# Mutating a minibinder against a UspA domain

A phenylalanine on one of the target's helices stood out at this site, with three side chains of the starting binder gathered against it. The target was a UspA domain-containing protein from the TACK group of archaea, and the binder was a 63-residue miniprotein. All structures and binding outcomes here came from computation, and none was measured.

Target sequence: MEVSIRSILIPIGLKTSLSPLEFLDYLIPDKSGVEVTLMTVITLPSVTSLEQNEIEELDIVKESNKKLDESAEILSRMGFKVRKKILYSRDVAEAIIEESIQNPYDLIILIKRRKVPKFIGRSISKSVLPRIFKPILVLTME

Starting binder: DNKKKTYVLLLFRGKSLLLIIDEDKNVLQIVRDGDKISIKKFKLEKKKTIFDYMLEFIKEASQ

Here is the predicted structure of the unmutated complex.
Amino acid sequence: MEVSIRSILIPIGLKTSLSPLEFLDYLIPDKSGVEVTLMTVITLPSVTSLEQNEIEELDIVKESNKKLDESAEILSRMGFKVRKKILYSRDVAEAIIEESIQNPYDLIILIKRRKVPKFIGRSISKSVLPRIFKPILVLTME
Amino acid sequence: DNKKKTYVLLLFRGKSLLLIIDEDKNVLQIVRDGDKISIKKFKLEKKKTIFDYMLEFIKEASQ
């Protein structure tokens, strides 16, 4: 049985450090046929309903788009084929889980600021790890 | 603490692979499969990349 990684999901938030993306260049040297989907999950204010054009003018949406564009530029310069995706949800973990089920990703990369969980048992979230049945790479750097 | 280390944690099917890699390419590999823990120390060779170790882990965990 041959294992290949061709479709990668990377959730990117406003506070996600982008420096670990440079390590991805080292980690996956052959980028031919590899597509990275950068996904941002935005939690909208719990005020009145908004029209789509009003949502796109929110500062958090504009800032998230800028972060996503920066991330995409970094990966594109390394040679990755990059897709950008924005989802709106109040539960970021659920959004990641649902995305992983509904799309044919081979690998999910989670970027964290902490160097190592307190041993392997300290996870990103108890609600995420047991519910994703695709390989999860946790990438942390200072 | 005067060393920079890279941490690679790969999780699949209830198993985990942790690679702790220093600037000299010394690797501490920890594999967990339930209550079984395997620890190995080695130096990263030029012809076998971290990606290769990740693919091997995924393949073994798929079986």

That phenylalanine, Phe23, met binder Thr6, Val8 and Ile50. The binder's first strand paired with the target strand carrying Ile136 and Val138, while its helix lay across target Val3, Ile5, Leu27 and Pro135. Each design added mutations to the best binder so far, called the template, and was compared with it.

Design 1. Consider F12Y+F51L, which raised the predicted affinity. On the binder's first strand, Tyr12 kept the contacts phenylalanine had made with target Lys134 and Pro135. On the helix, the smaller Leu51 traded target Ile5 and Ile28 for Leu27. Either change could have helped, and both entered the template.

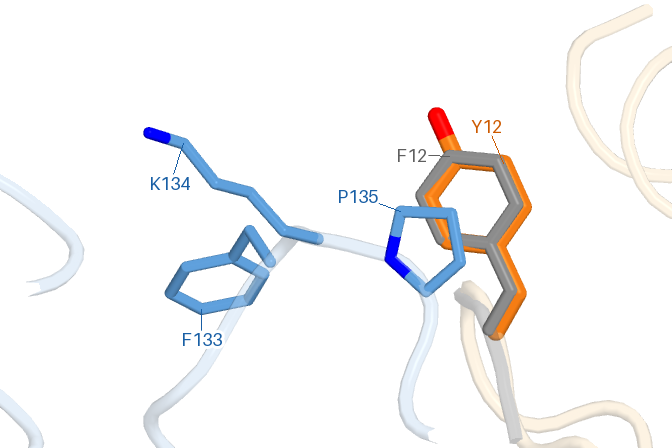
F12Y beside target Phe133, Lys134 and Pro135, with the old side chain gray, the new one orange and target residues blue. Throughout, dashed lines are the polar contacts of just the one model drawn; the description keeps to bonds found in a majority of the models.

Design 2. My read of the prediction for Y12I+K59R was a large loss in affinity. Ile12 still met target Pro135 but lost Lys134, while Arg59 on the helix made fuller contact with target Val3 than lysine had. A ring at position 12 may cover this loop better than a short, branched side chain.

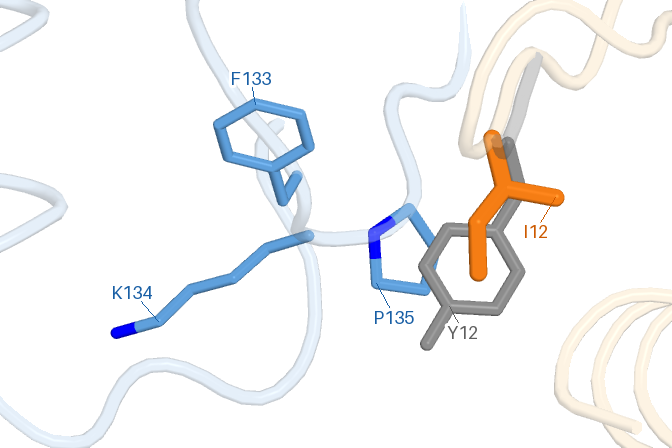
Y12I near target Phe133, Lys134 and Pro135.

Design 3. Computed against the template, K59N+S62L came out negative for binding. Lys59 had only grazed target Val3, and Asn59 did little more, brushing Met1 and Val3. Leu62, replacing a serine with no lasting contact, just reached Val3. Such faint contacts at the helix end did not explain the decline.

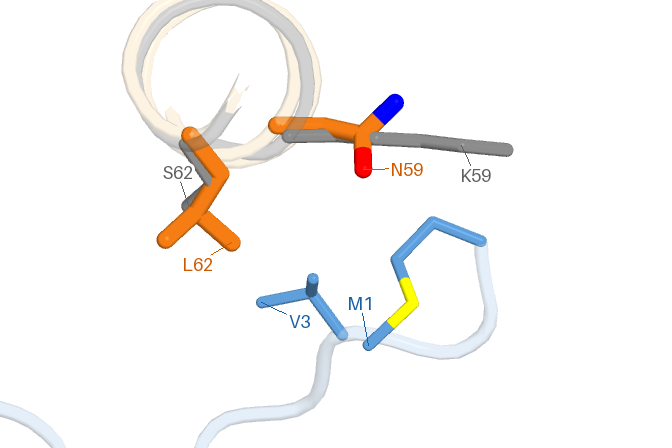
K59N+S62L near target Met1 and Val3.

Design 4. With M54Y+S62F, the binder was expected to bind much less strongly. Met54 on the helix had rested against target Leu27 and Leu137, whereas Ser62 had no stable partner. The mutant could not be placed reliably on the target. Tyrosine may have been too bulky for the space methionine filled, though Phe62 was also a suspect.

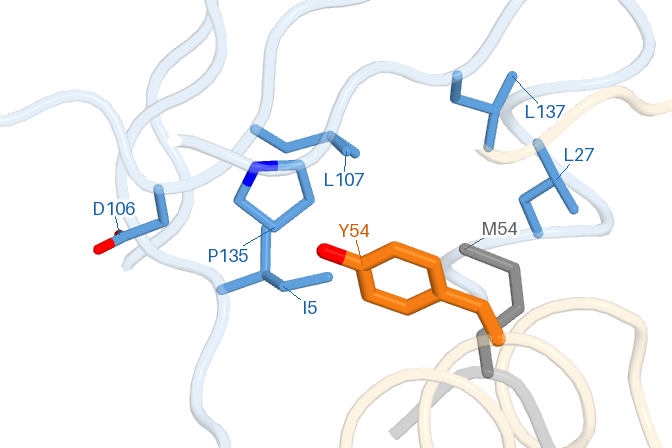
M54Y among target Ile5, Leu27, Leu107, Pro135 and Leu137.

Design 5. The M54R+S62F variant was predicted to bind far worse, again without a trustworthy binding mode. A charged arginine would be a poor match for the two target leucines that Met54 touched. Since this design and the previous one shared S62F, however, neither isolated position 54.

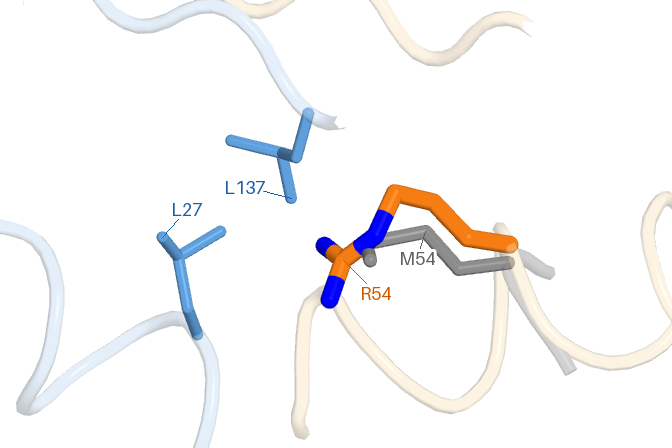
M54R beside target Leu27 and Leu137.

Design 6. L51F+I58V sharply lowered the modelled affinity. The restored Phe51 reached target Ile5 and Ile28 as well as Leu27, and Val58 kept isoleucine's partners, Val3 and Pro135. Binder Tyr7 even gained a backbone hydrogen bond to target Thr140, and binder Leu9 met target Ile120. The contacts offered no explanation, although valine may have filled its space less snugly.

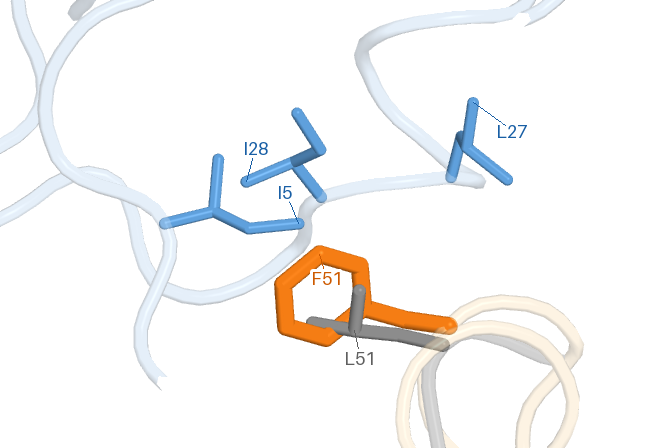
L51F beside target Ile5, Leu27 and Ile28.

Design 7. For V8L+L55K, the prediction read as a gain in affinity. Val8 had touched only target Phe23, but the longer Leu8 also reached Leu137 and Leu139, plausibly filling a hydrophobic gap. On the helix, Lys55 kept target Val3 and gave up Ile5.

The strand pairing lengthened too: binder Lys5 and Tyr7 formed backbone hydrogen bonds with target Glu142 and Thr140, and binder Thr6 met target Met141. Binder Leu9 lost its packing on target Val138, as did Ile50 on Phe23 and Tyr26. Both mutations were carried forward.

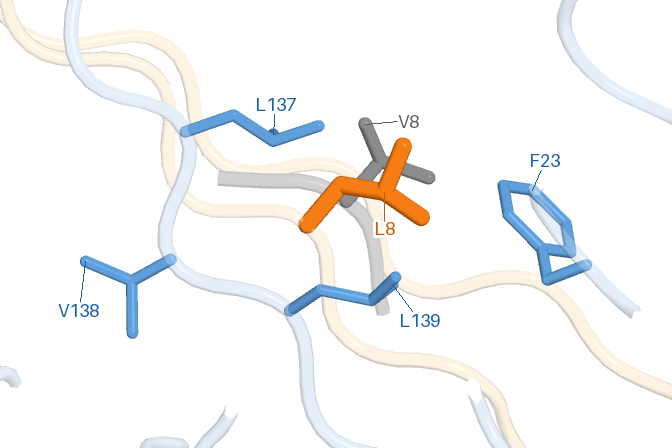
V8L among target Phe23, Leu137, Val138 and Leu139.

Design 8. The computed outcome for L9A+M54Q was strongly negative for binding. Leu9 had been bonded through its backbone to target Val138, and Met54 had leaned on target Leu27. No dependable complex emerged. Alanine is a weaker strand former and glutamine is polar, so either could have undermined the interface.

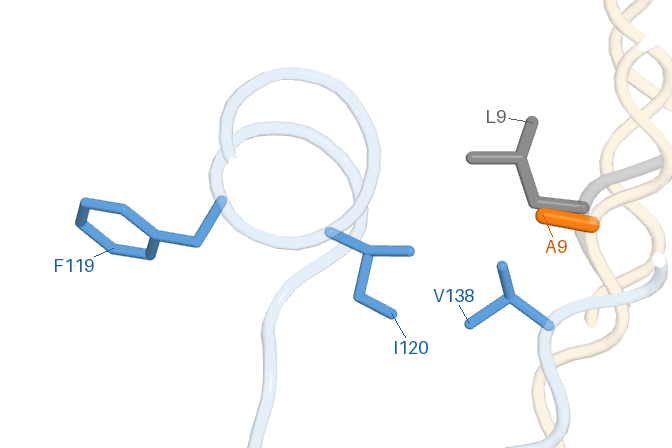
L9A near target Phe119, Ile120 and Val138.

Design 9. Given L11I+Y12F, the binder was expected to bind about as strongly as before. Ile11 preserved the backbone bond to target Ile136 but lost leucine's contact with Leu129. Phe12 retained target Lys134 and Pro135 and added Phe133. The loss and gain may have cancelled, and the template stayed unchanged.

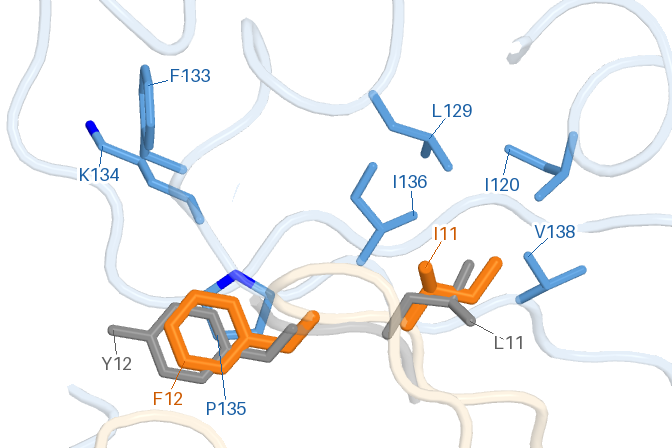
L11I+Y12F near target Leu129, Phe133, Lys134, Pro135 and Ile136.

Design 10. The L9N+I50L variant bound better in the prediction. Asn9 maintained the backbone bond to target Val138, which requires no hydrophobic side chain. On the helix, Leu50 touched both target Phe23 and Leu27, where isoleucine had reached only Leu27. Binder Leu8 also gained Leu27, and binder Lys5 added packing and another hydrogen bond with target Glu142. Closer packing around Phe23 was a plausible cause, and the pair joined the template.

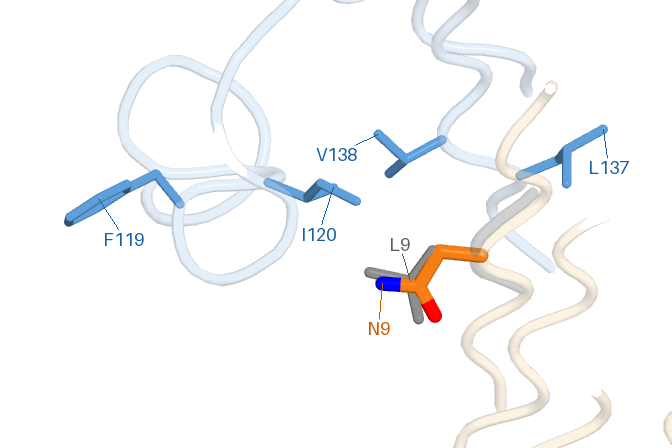
L9N near target Phe119, Ile120, Leu137 and Val138.

Design 11. Next came T6L+Y12F, which lowered the predicted affinity. Leu6 kept target Phe23 but lost threonine's contact with Met141, while Phe12 had the same partners as tyrosine. Binder Leu8 slipped off target Leu27, and binder Ile21 off Phe23. Y12F had been part of a neutral pair earlier, so I suspected the loss of the small, strand-friendly threonine.

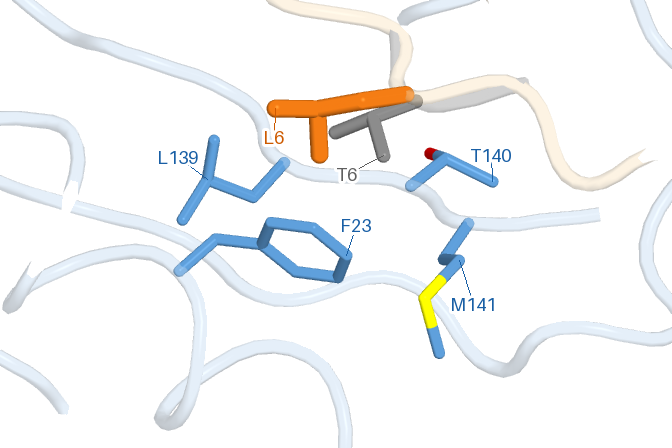
T6L among target Phe23, Leu139, Thr140 and Met141.

Design 12. I read the modelled result for K3Y+Y7Q as a steep loss in affinity. Tyr7 had packed against target Pro117, Thr140 and Glu142, hydrogen bonding to the last two. Gln7 merely skimmed Val138 and Thr140, and Tyr3, in a binder loop, lost lysine's faint touch on Glu142. Binder Lys5, Thr6 and Leu8 also shed contacts, suggesting that the ring had steadied this end of the strand.

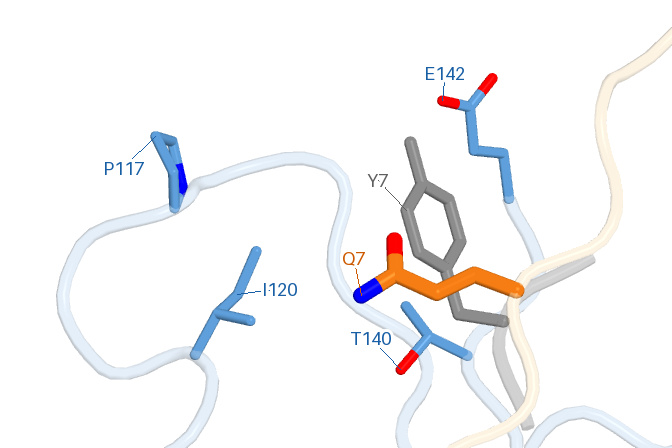
Y7Q near target Pro117, Ile120, Thr140 and Glu142.

Design 13. Y7K+L50I computed as negative for binding. Lys7 kept the backbone bond to target Thr140 and formed a salt bridge with Glu142, but the ring's packing was gone. Ile50 lost target Phe23, and binder Lys5 and Thr6 lost contacts with target Glu142 and Met141. One exposed charge pair apparently could not make up for all this.

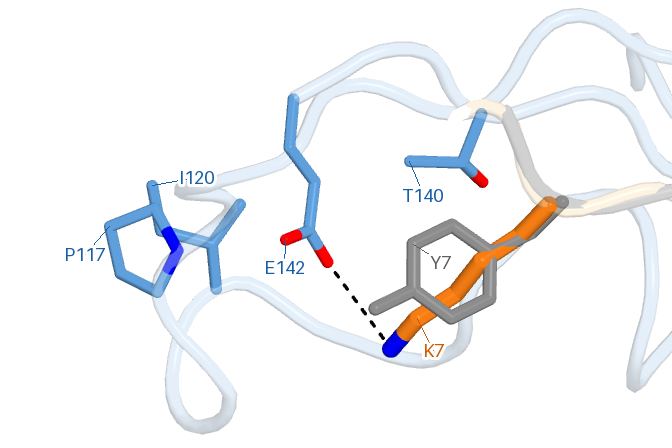
Y7K near target Pro117, Thr140 and Glu142.

Design 14. Carrying K55T+I58Y, the binder was expected to bind far less strongly. The short Thr55 no longer held target Val3, while Tyr58 touched Val3 and Pro135 just as isoleucine had. Since both valine and tyrosine at 58 had appeared in heavy losses, this spot may be sensitive to size, though neither was tested alone.

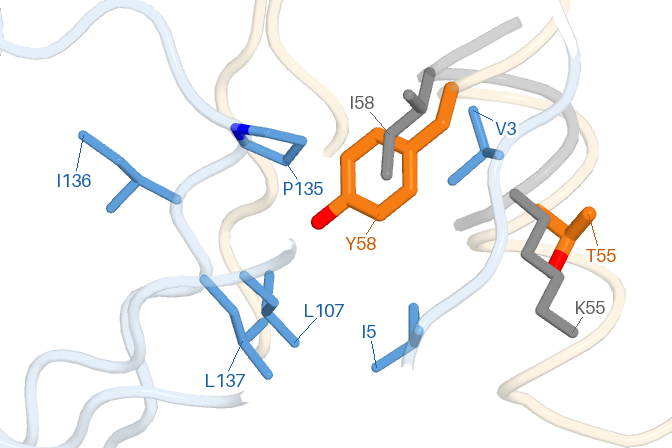
K55T+I58Y near target Val3, Ile5, Pro135 and Leu137.

Design 15. The K3N+L44Y variant was modelled as binding worse. Both positions lay in binder loops at the fringe of the interface. Asn3 grazed target Glu142 as lysine had, and Tyr44 lost leucine's slight contact with target Tyr26. Binder Lys5 loosened on Glu142 and binder Leu8 left target Leu27, so the cost may have been indirect.

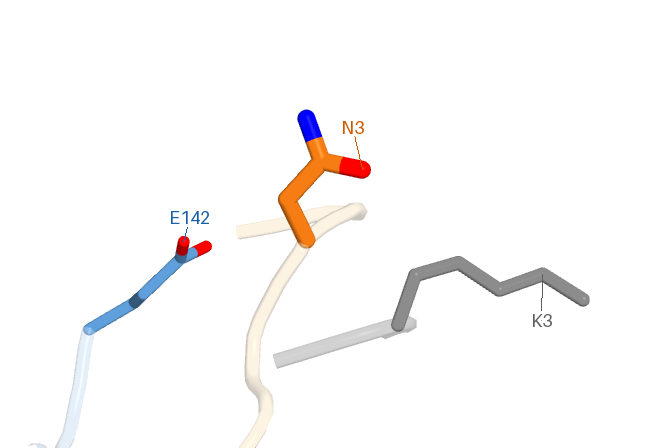
K3N near target Glu142.

Design 16. Consider N9Q+L44M, for which predicted affinity fell a long way. Gln9 kept the backbone bond to target Val138, and Met44 brushed target Tyr26 as leucine had. Binder Leu51 gained target Ile28, but binder Lys5 lost its hydrogen bonds and packing with target Glu142. That suggested a fraying strand end, though why these mild substitutions would cause it was unclear.

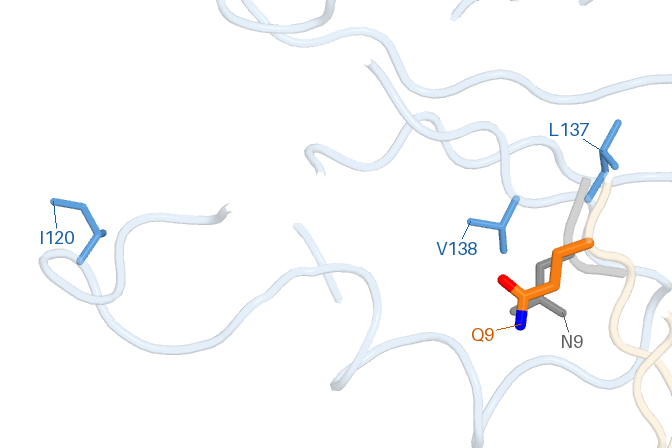
N9Q near target Ile120, Leu137 and Val138.

Design 17. My reading of Y7F+L8D was a large predicted loss in affinity. The binder adopted a different pose, in which neither new residue kept hold of the target. Phe7 lacked tyrosine's hydroxyl, but the likelier problem was aspartate, whose charge would be costly to bury among target Phe23, Leu27, Leu137 and Leu139, where Leu8 had sat.

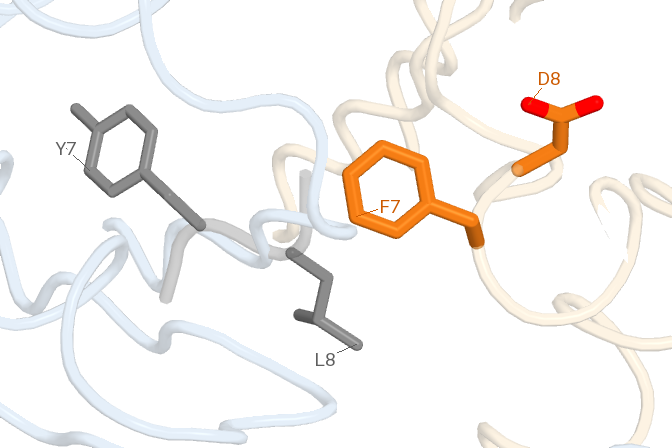
Y7F+L8D with the old binder laid onto the new pose and no target residue close enough to draw.

Design 18. The computed result for L8F+K59N was strongly negative for binding. Phe8 kept target Phe23, Leu27 and Leu137 but lost Leu139, and Asn59 gave up lysine's hydrogen bond to the target Met1 backbone. Binder Lys5 and Thr6 lost contacts, although binder Leu44 and Met54 gained target Tyr26 and Leu107, respectively. The ring may have fitted poorly, but K59N had also featured in an earlier decline.

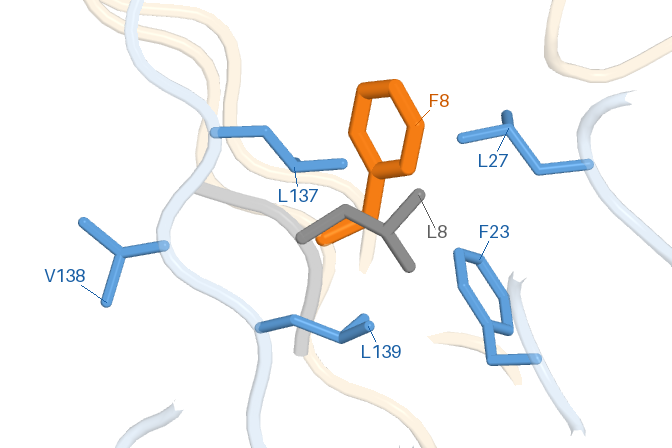
L8F among target Phe23, Leu27, Leu137 and Leu139.

Design 19. With L10F+L11K, the binder was expected to bind much more weakly. Phe10 still met target Leu137, and Lys11 retained both Leu129 and the backbone bond to Ile136. Binder Met54 gained target Leu107, but binder Lys5, Leu8 and Ile21 each lost a contact. Extra bulk at 10, or a charge beside target Leu129, may have unsettled the strand.

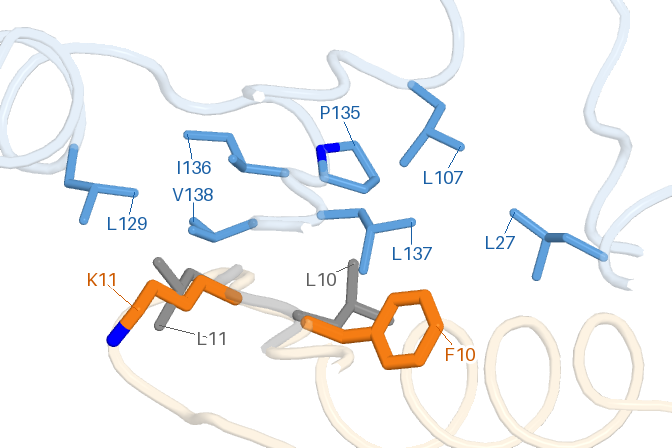
L10F+L11K near target Leu27, Leu129, Ile136 and Leu137.

Design 10 was the best overall, combining V8L+L9N+F12Y+I50L+F51L+L55K. It was predicted to bind far better than the starting binder, with a confidently modelled interface.

Final binder: DNKKKTYLNLLYRGKSLLLIIDEDKNVLQIVRDGDKISIKKFKLEKKKTLLDYMKEFIKEASQ

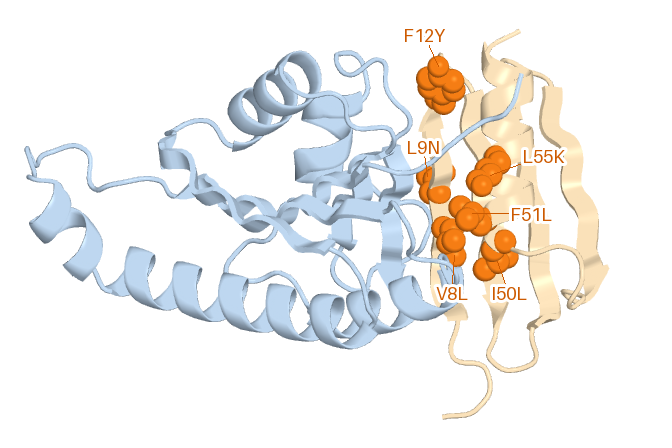
The final complex, with the target pale blue, the binder pale orange and side chains that differ from the start as orange spheres.

What did this target want? The predictions favored an extended strand pairing, with binder positions 5, 7, 9 and 11 bonded to the backbone of target Glu142, Thr140, Val138 and Ile136. Along that strand they favored threonine at 6, tyrosine at 7, leucine at 8 to fill the hydrophobic patch beside target Phe23, aliphatic residues at 10 and 11, and a ring at 12 against target Lys134 and Pro135. Position 9 accepted polar asparagine. On the binder's helix, they favored Leu50 and Met54 over target Leu27, leucine at 51, isoleucine at 58, and lysines at 55 and 59 near the target's N terminus.

The changes to avoid, by these predictions, were charge or extra bulk at binder positions 8 and 54, a different size at 58, loss of the ring at 7 or 12, and anything that loosened the strand end at target Glu142. Because mutations always came in pairs, each single-position preference remained an inference.